# Reading an antibody interface with KhpA, substitution by substitution

The target is KhpA, an RNA-binding protein from an Armatimonadota bacterium. The site considered here spans helices, a strand and nearby loops, and mixes hydrophobic with charged side chains.

Target sequence: MGYGEFVEYCVKGLVANPEAVDIEVIEEGDAYVVRIKTDPEDVGKVIGKNGRLITAIRSIVSAAAEKKGEKAFVKVLTDSDE

Starting antibody Fv: VH: EVQLVESGGGLVQPGGSLRLSCAASEFTFSKYFMSWVRQAPGKGLEWVSVIYLGGDTNYADSVKGRFTISRDNSKNTLYLQMNSLRAEDTGVYYCARVTASFRMYWGQGTLVTVSS VL: DIQMTQSPSSLSASVGDRVTITCQASQDVYRYLNWYQQKPGKAPKLLIFDATSLETGVPSRFSASGSGTDFTFTISSLQPEDIATYYCHQHFQLPWTFGQGTRLEIK

Here is the predicted structure of the unmutated complex.
Amino acid sequence: MGYGEFVEYCVKGLVANPEAVDIEVIEEGDAYVVRIKTDPEDVGKVIGKNGRLITAIRSIVSAAAEKKGEKAFVKVLTDSDE
Amino acid sequence: EVQLVESGGGLVQPGGSLRLSCAASEFTFSKYFMSWVRQAPGKGLEWVSVIYLGGDTNYADSVKGRFTISRDNSKNTLYLQMNSLRAEDTGVYYCARVTASFRMYWGQGTLVTVSS
Amino acid sequence: DIQMTQSPSSLSASVGDRVTITCQASQDVYRYLNWYQQKPGKAPKLLIFDATSLETGVPSRFSASGSGTDFTFTISSLQPEDIATYYCHQHFQLPWTFGQGTRLEIK
Repeated sequence: MGYGEFVEYCVKGLVANPEAVDIEVIEEGDAYVVRIKTDPEDVGKVIGKNGRLITAIRSIVSAAAEKKGEKAFVKVLTDSDE
Repeated sequence: EVQLVESGGGLVQPGGSLRLSCAASEFTFSKYFMSWVRQAPGKGLEWVSVIYLGGDTNYADSVKGRFTISRDNSKNTLYLQMNSLRAEDTGVYYCARVTASFRMYWGQGTLVTVSS
Repeated sequence: DIQMTQSPSSLSASVGDRVTITCQASQDVYRYLNWYQQKPGKAPKLLIFDATSLETGVPSRFSASGSGTDFTFTISSLQPEDIATYYCHQHFQLPWTFGQGTRLEIK
């Protein structure tokens, strides 16, 4: 399971509008970046209370990357970040 | 040019209330997260609160239950309602537009002084 | 909460000097770290995001490196307009926290 697939699985399980979830994995420099875009009303559901959910997703992605000798991190996009 | 203009600061007694406003222009306000960050005199920066798309919010523990962040997208305005103010709330309050990677672009701030 | 500690707290340097500021996180923040410049009497301005990426319009004399817990910010050739306080900022987890700041002055 790749970074994008893992993050997509998690995010779709957290949001009210899973059909609006758009996950893109891009390379930026020496790292993979998982970009999360959701329905604006669902952003808070991905962040979670006190940010606990986005922090958990970020931690797992980073730990999985380190095991592969890679670098990966997660960005939650605003509506204007296309 | 993107503009953020804070207002509503002033001198207030402990236990009092203030409402800060941040007028936004030259960008599509409704498409960004917004945040308040404060700076006590001669001290560093302290994050206060954030409001996301759709209206969900988070607060620093030091202000939780006393401060309320809100936004009115029809007026391009961010608000911070501050209740039960304390001396340690004294400082310059900055409004910030927040983009990907939680990059913050700041207004010039408004001074809040909480003193007897 | 993640504590961010900057070193030094203040420094004086001459125009043309290489200036280095460090930032240490109390726990792993990976690359979720930004650098801000605050000139006297002004609001902070973003210089560096994602630990190493230069914000658009920021002069190339500014650079940064690091990941995890140890981060470095560098001005390759100090200019008079670089008088400011510099802050690192972690956004890995809430609450977002800033370093205490490094005040930079010209000798």

Residues are numbered sequentially along each chain, not by an antibody convention. Every structure and binding effect described here is computed, not measured. Each variant is made from the baseline, the best design so far, and compared with it.

## Light-chain Asp50Gly

What happens when light-chain Asp50, in CDR-L2, loses its side chain?

Result: Asp50Gly ranks far worse and is dropped. The aspartate forms a salt bridge with target Lys75, whereas glycine makes no lasting contact. Losing that charge pair probably explains the cost.

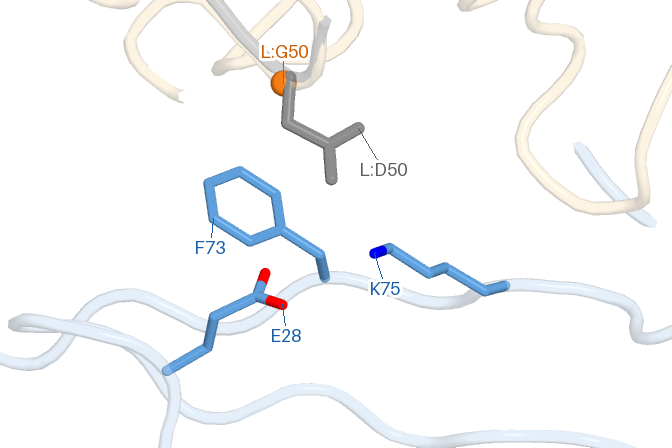
Light-chain Asp50Gly near target Glu28, Phe73 and Lys75, with the old side chain gray, the new residue orange and target residues blue. Throughout, dashed lines are the polar contacts of just the one model drawn; the text follows the consensus of the predictions, so the two can differ.

## Heavy-chain Phe33Arg

How does arginine fare in place of heavy-chain Phe33, in CDR-H1?

Result: The calculation strongly disfavors Phe33Arg, so the baseline stands. Phenylalanine rests against target Val43, and with arginine the antibody cannot be placed reliably. A charged group likely suits this hydrophobic contact poorly.

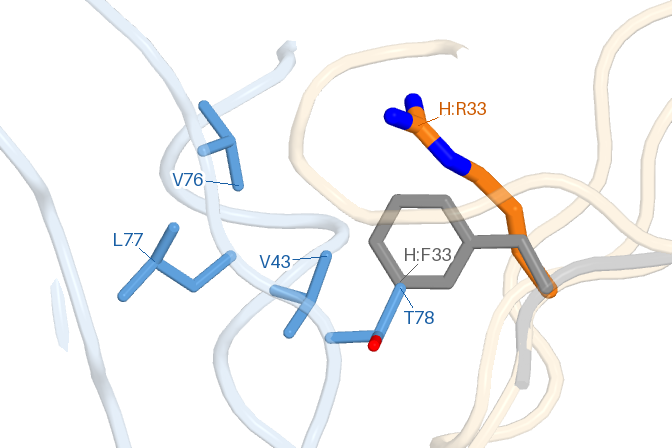
Heavy-chain Phe33Arg, laid onto the earlier design's pose, near target Val43, Val76, Leu77 and Thr78.

## Light-chain Phe92Gly

What does glycine do at light-chain position 92, in CDR-L3?

Result: Phe92Gly is predicted to weaken binding greatly and is discarded. Phenylalanine lies against target Thr55 and Arg58 while its backbone hydrogen-bonds to both. The glycine variant has no dependable pose, perhaps because it both removes the ring and loosens the loop.

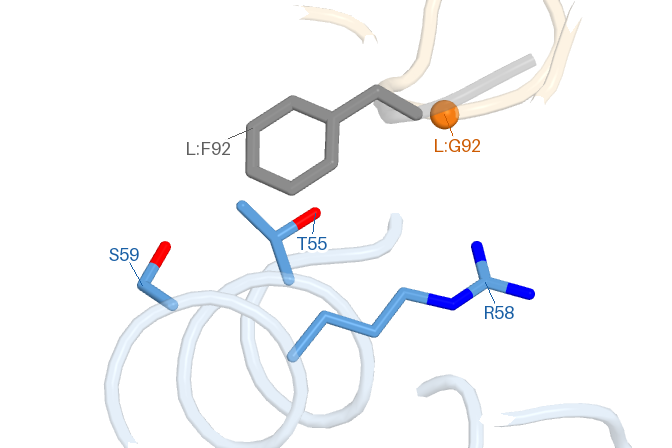
Light-chain Phe92Gly beside target Thr55, Arg58 and Ser59.

## Light-chain Phe92Trp

And what does tryptophan do at the same position?

Result: Phe92Trp also ranks far worse, and phenylalanine stays. The model again settles on no trustworthy arrangement. Since both shrinking and enlarging the residue are costly, the helix at target Thr55 and Arg58 seems to call for a particular shape.

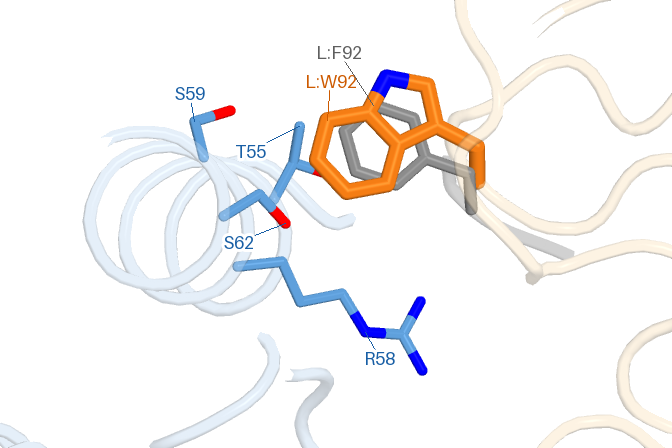
Light-chain Phe92Trp beside target Thr55, Arg58, Ser59 and Ser62.

## Light-chain Arg31Leu

What follows when light-chain Arg31, in CDR-L1, becomes leucine?

Result: Arg31Leu ranks better and becomes the baseline. Arginine touches target Phe73 and forms a salt bridge with target Asp30, but sits near the like-charged target Lys71. Leucine gives up the bridge and packs against both Lys71 and Phe73, so relief from repulsion and added packing may outweigh the loss. Elsewhere, heavy-chain Gly54 gains a backbone hydrogen bond with target Pro40, and light-chain Tyr30 meets target Glu66.

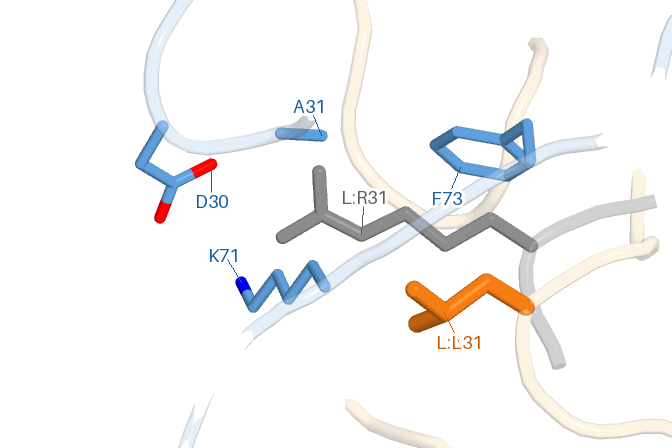
Light-chain Arg31Leu among target Asp30, Ala31, Lys71 and Phe73.

## Heavy-chain Asn58Ser

How does serine compare with asparagine at heavy-chain position 58, in CDR-H2?

Result: By the model, Asn58Ser is less likely to bind, and it is not kept. Asparagine grazes target Ile47, Asn50 and Gly51, while serine brushes only Asn50. Contacts also change elsewhere: CDR-H3 gains packing, but heavy-chain Tyr32 loses its hydrogen bond to target Ser80 and heavy-chain Tyr52 leaves target Val43. The cost may therefore be indirect.

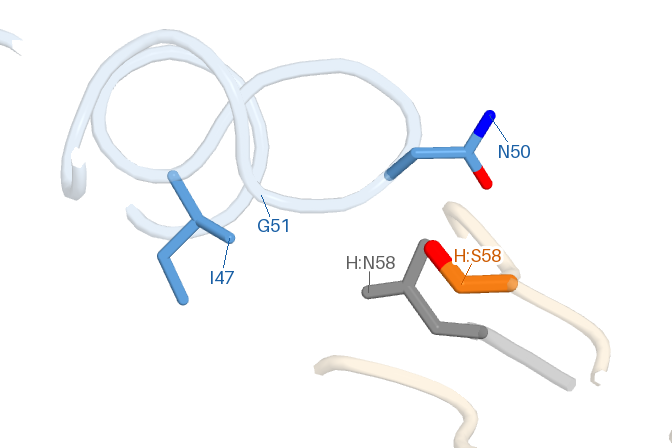
Heavy-chain Asn58Ser near target Ile47, Asn50 and Gly51.

## Heavy-chain Thr28Ile and Leu53Ile, light-chain Gln93Phe

What is the joint effect of these substitutions in CDR-H1, CDR-H2 and CDR-L3?

Result: Thr28Ile, Leu53Ile and Gln93Phe together are favored by the calculation, and all carry forward. Heavy-chain position 28 makes no stable contact before or after. Heavy-chain Ile53 keeps leucine's contacts with target Pro40 and Thr78 and adds Val43, while light-chain Phe93 rests on target Thr55 as glutamine does. Heavy-chain Ala100 gains contact with target Leu77, and light-chain His91 loses a backbone hydrogen bond to target Arg58. Better hydrophobic packing is plausible, but no single substitution can take the credit.

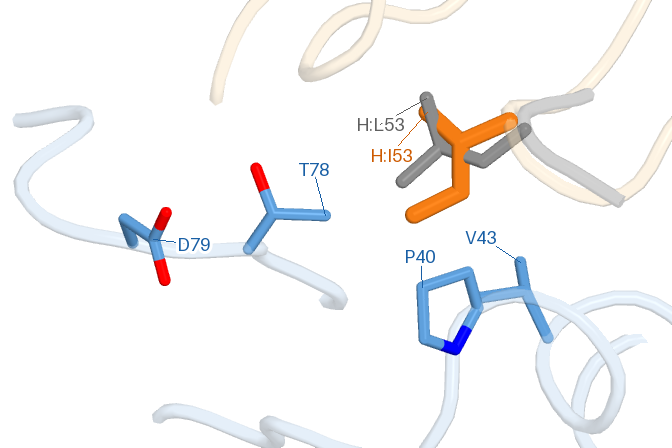
Heavy-chain Leu53Ile with target Pro40, Val43, Thr78 and Asp79.

## Heavy-chain Tyr52Trp

What does a larger ring do at heavy-chain position 52, in CDR-H2?

Result: Tyr52Trp is predicted to weaken binding sharply, so tyrosine remains. Tyrosine contacts target Val43 and Ile47, but tryptophan reaches only Ile47. Among other changes, heavy-chain Asp56 parts from target Gly44 and heavy-chain Lys31 loses its backbone hydrogen bond to target Thr78. The bulkier ring may displace its neighbors.

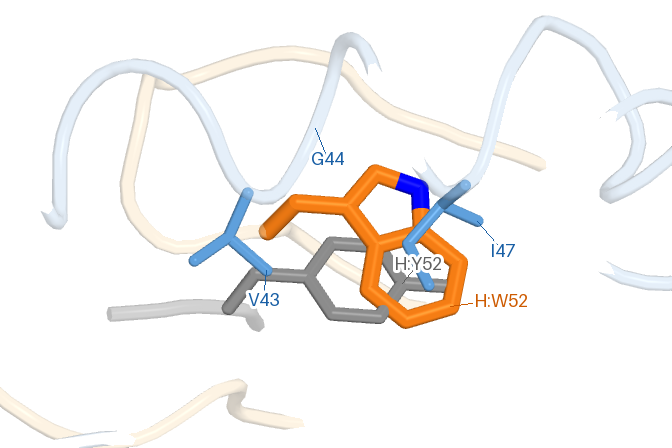
Heavy-chain Tyr52Trp beside target Val43, Gly44 and Ile47.

## Heavy-chain Lys31Gln, light-chain Asp50Met and Leu94Thr

How does the design respond to these changes in CDR-H1, CDR-L2 and CDR-L3?

Result: The variant with Lys31Gln, Asp50Met and Leu94Thr ranks far worse and is set aside. Heavy-chain Gln31 hydrogen-bonds to target Asp79 but lacks the backbone bond to Thr78. Light-chain Met50 still touches target Phe73 but cannot form the Lys75 salt bridge. Light-chain Thr94 only skims target Asn50, where leucine packs. The missing bridge recalls Asp50Gly, although the effects cannot be separated.

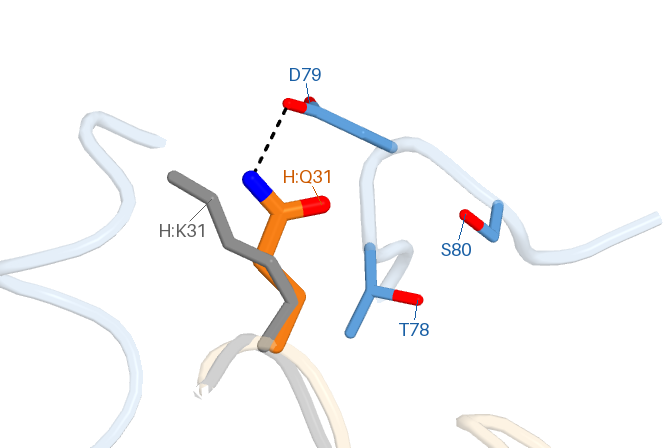
Heavy-chain Lys31Gln near target Thr78, Asp79 and Ser80, with the old binder laid onto the new pose.

## Light-chain His91Tyr

What comes of exchanging light-chain His91, in CDR-L3, for tyrosine?

Result: His91Tyr is predicted to strengthen binding and joins the baseline. Histidine lightly touches target Arg58, and tyrosine extends that faint contact to Phe73 and Lys75. Light-chain Asp50 also no longer sits close to the like-charged target Glu28. Reduced repulsion may help, but these modest changes do not establish a cause.

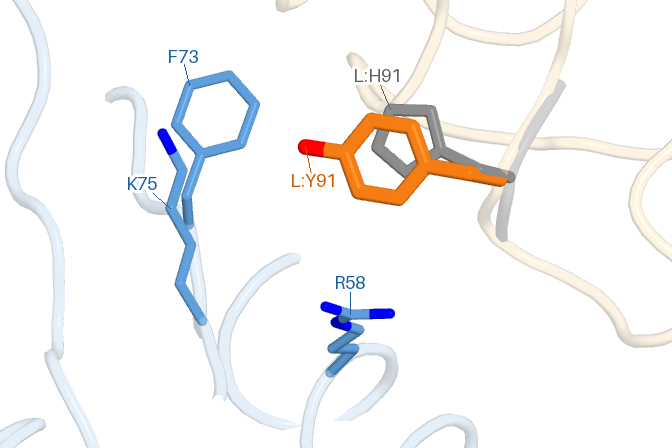
Light-chain His91Tyr near target Arg58, Phe73 and Lys75.

## Light-chain Tyr32Asp

Light-chain Tyr32, in CDR-L1, is aromatic; how does an acid fare there?

Result: Tyr32Asp is much less likely to bind, by the model, and is rejected. Tyrosine packs against target Arg58 and Phe73 and hydrogen-bonds to the backbone of target Val74. Aspartate could in principle pair with the arginine, yet the variant yields no reliable pose. Charge apparently cannot replace the ring's surface and reach.

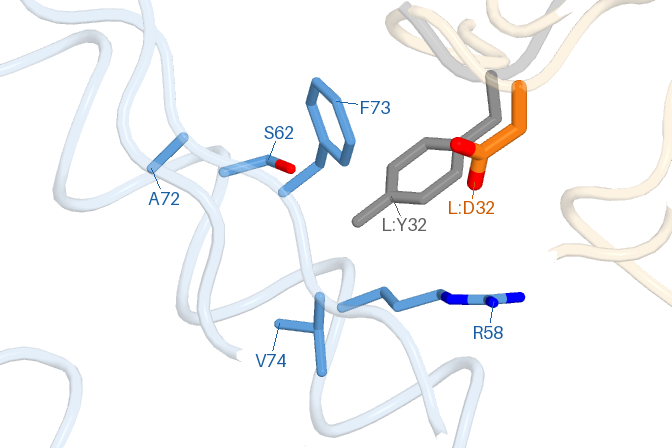
Light-chain Tyr32Asp among target Arg58, Ser62, Ala72, Phe73 and Val74.

## Heavy-chain Phe102Ile

What happens when isoleucine replaces heavy-chain Phe102, in CDR-H3?

Result: The calculation favors Phe102Ile, making it the new baseline. Phenylalanine touches target Arg58 in the starting design, but at this stage neither it nor isoleucine holds a steady contact. Heavy-chain Lys31 gains a backbone hydrogen bond with target Ser80, while heavy-chain Ala100 leaves target Leu77. Direct contacts do not explain the gain.

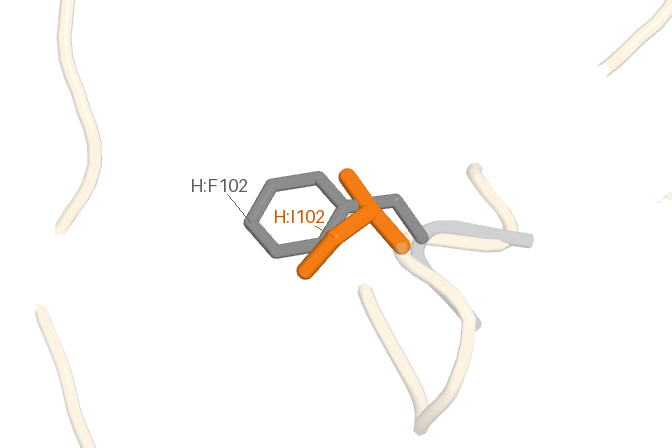
Heavy-chain Phe102Ile, with no target residue close enough to be drawn.

## Heavy-chain Tyr52Asp

How does a short, charged side chain fare at heavy-chain position 52?

Result: Tyr52Asp ranks worse, leaving the baseline unchanged. Aspartate keeps contact with target Val43 but loses Ile47, which heavy-chain Phe33 picks up. Hydrogen bonds disappear between heavy-chain Lys31 and the backbone of target Asp79 and Ser80, and between heavy-chain Asp56 and target Gly44. Taken with the tryptophan variant, this suggests that tyrosine helps seat the surrounding loops.

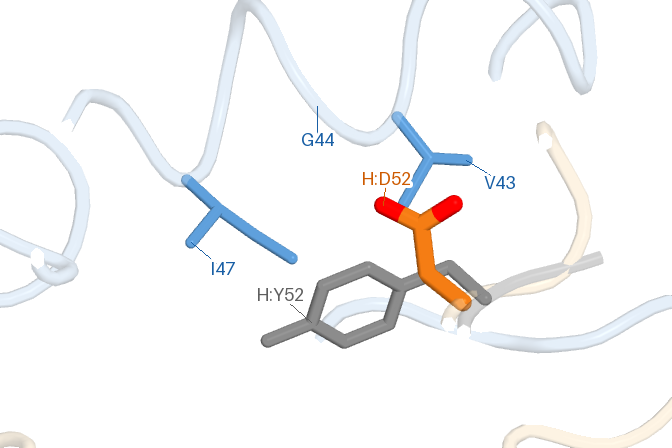
Heavy-chain Tyr52Asp beside target Val43, Gly44 and Ile47.

## Heavy-chain Ala100Ile, light-chain Asp50Arg and Phe93Ile

What do these substitutions in CDR-H3, CDR-L2 and CDR-L3 do together?

Result: Ala100Ile, Asp50Arg and Phe93Ile are strongly disfavored by the calculation as a set, and none is kept. The pose shifts. Heavy-chain Ile100 meets target Val76 and Thr78, giving up alanine's contact with Lys75 and backbone bond to Asp81. Light-chain Arg50 forms its salt bridge with target Glu28, leaving the Lys75 pairing broken, and light-chain Ile93 loses target Thr55. The new contacts apparently fail to repay the old, though no substitution can be blamed alone.

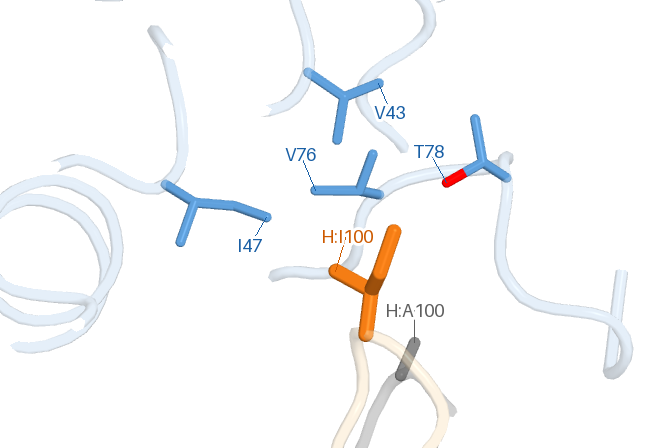
Heavy-chain Ala100Ile near target Val43, Ile47, Val76 and Thr78, with the old binder laid onto the new pose.

## Light-chain Tyr32Ser

What if light-chain position 32 keeps a hydroxyl but has no ring?

Result: Tyr32Ser ranks far worse and is dropped. Serine only grazes target Phe73, losing the packing on Arg58 and the bond to Val74. Heavy-chain Asn58 gains contact with target Asn50, but heavy-chain Lys31 loses its bonds to target Thr78 and Ser80. As with aspartate, a short side chain seems unable to span this site.

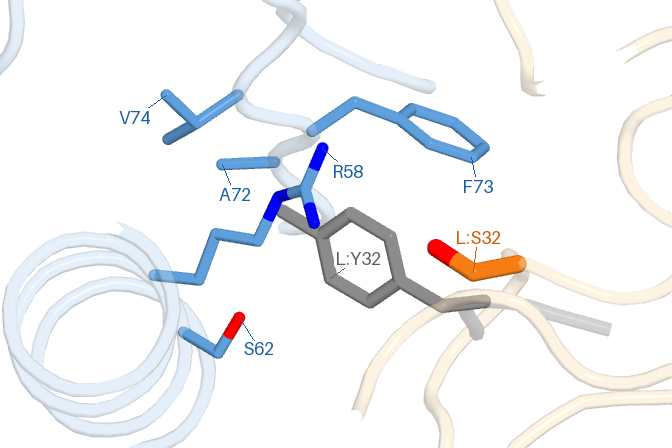
Light-chain Tyr32Ser among target Arg58, Ser62, Ala72, Phe73 and Val74.

## The final design

The best design carries heavy-chain Thr28Ile, Leu53Ile and Phe102Ile with light-chain Arg31Leu, His91Tyr and Gln93Phe. It ranks far better than the start, and its interface is predicted with confidence.

Final sequence: VH: EVQLVESGGGLVQPGGSLRLSCAASEFIFSKYFMSWVRQAPGKGLEWVSVIYIGGDTNYADSVKGRFTISRDNSKNTLYLQMNSLRAEDTGVYYCARVTASIRMYWGQGTLVTVSS VL: DIQMTQSPSSLSASVGDRVTITCQASQDVYLYLNWYQQKPGKAPKLLIFDATSLETGVPSRFSASGSGTDFTFTISSLQPEDIATYYCHQYFFLPWTFGQGTRLEIK

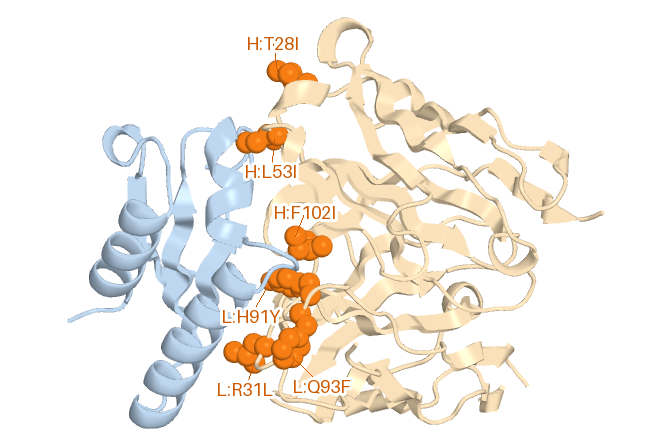
The final complex, with the target pale blue, the binder pale orange and side chains that differ from the start as orange spheres.

## What KhpA wants from a binder

On the light chain, the predictions favor Tyr32 spanning target Arg58, Phe73 and Val74, Phe92 against the helix at target Thr55 and Arg58, and an acidic Asp50 facing target Lys75. They prefer leucine to arginine at position 31, beside target Lys71, and tyrosine to histidine at 91.

On the heavy chain, they favor aromatic Phe33 and Tyr52 over the hydrophobic patch at target Val43 and Ile47. Ile53 packs alongside, and the Lys31 backbone holds the target loop from Thr78 to Ser80. Isoleucine is preferred to phenylalanine at 102 despite lacking a steady contact.

The predictions argue against charging heavy-chain positions 33 and 52, shortening light-chain Tyr32 or Phe92, and removing the acid at light-chain position 50. Extra bulk is no shortcut either: tryptophan is strongly disfavored at both heavy-chain position 52 and light-chain position 92.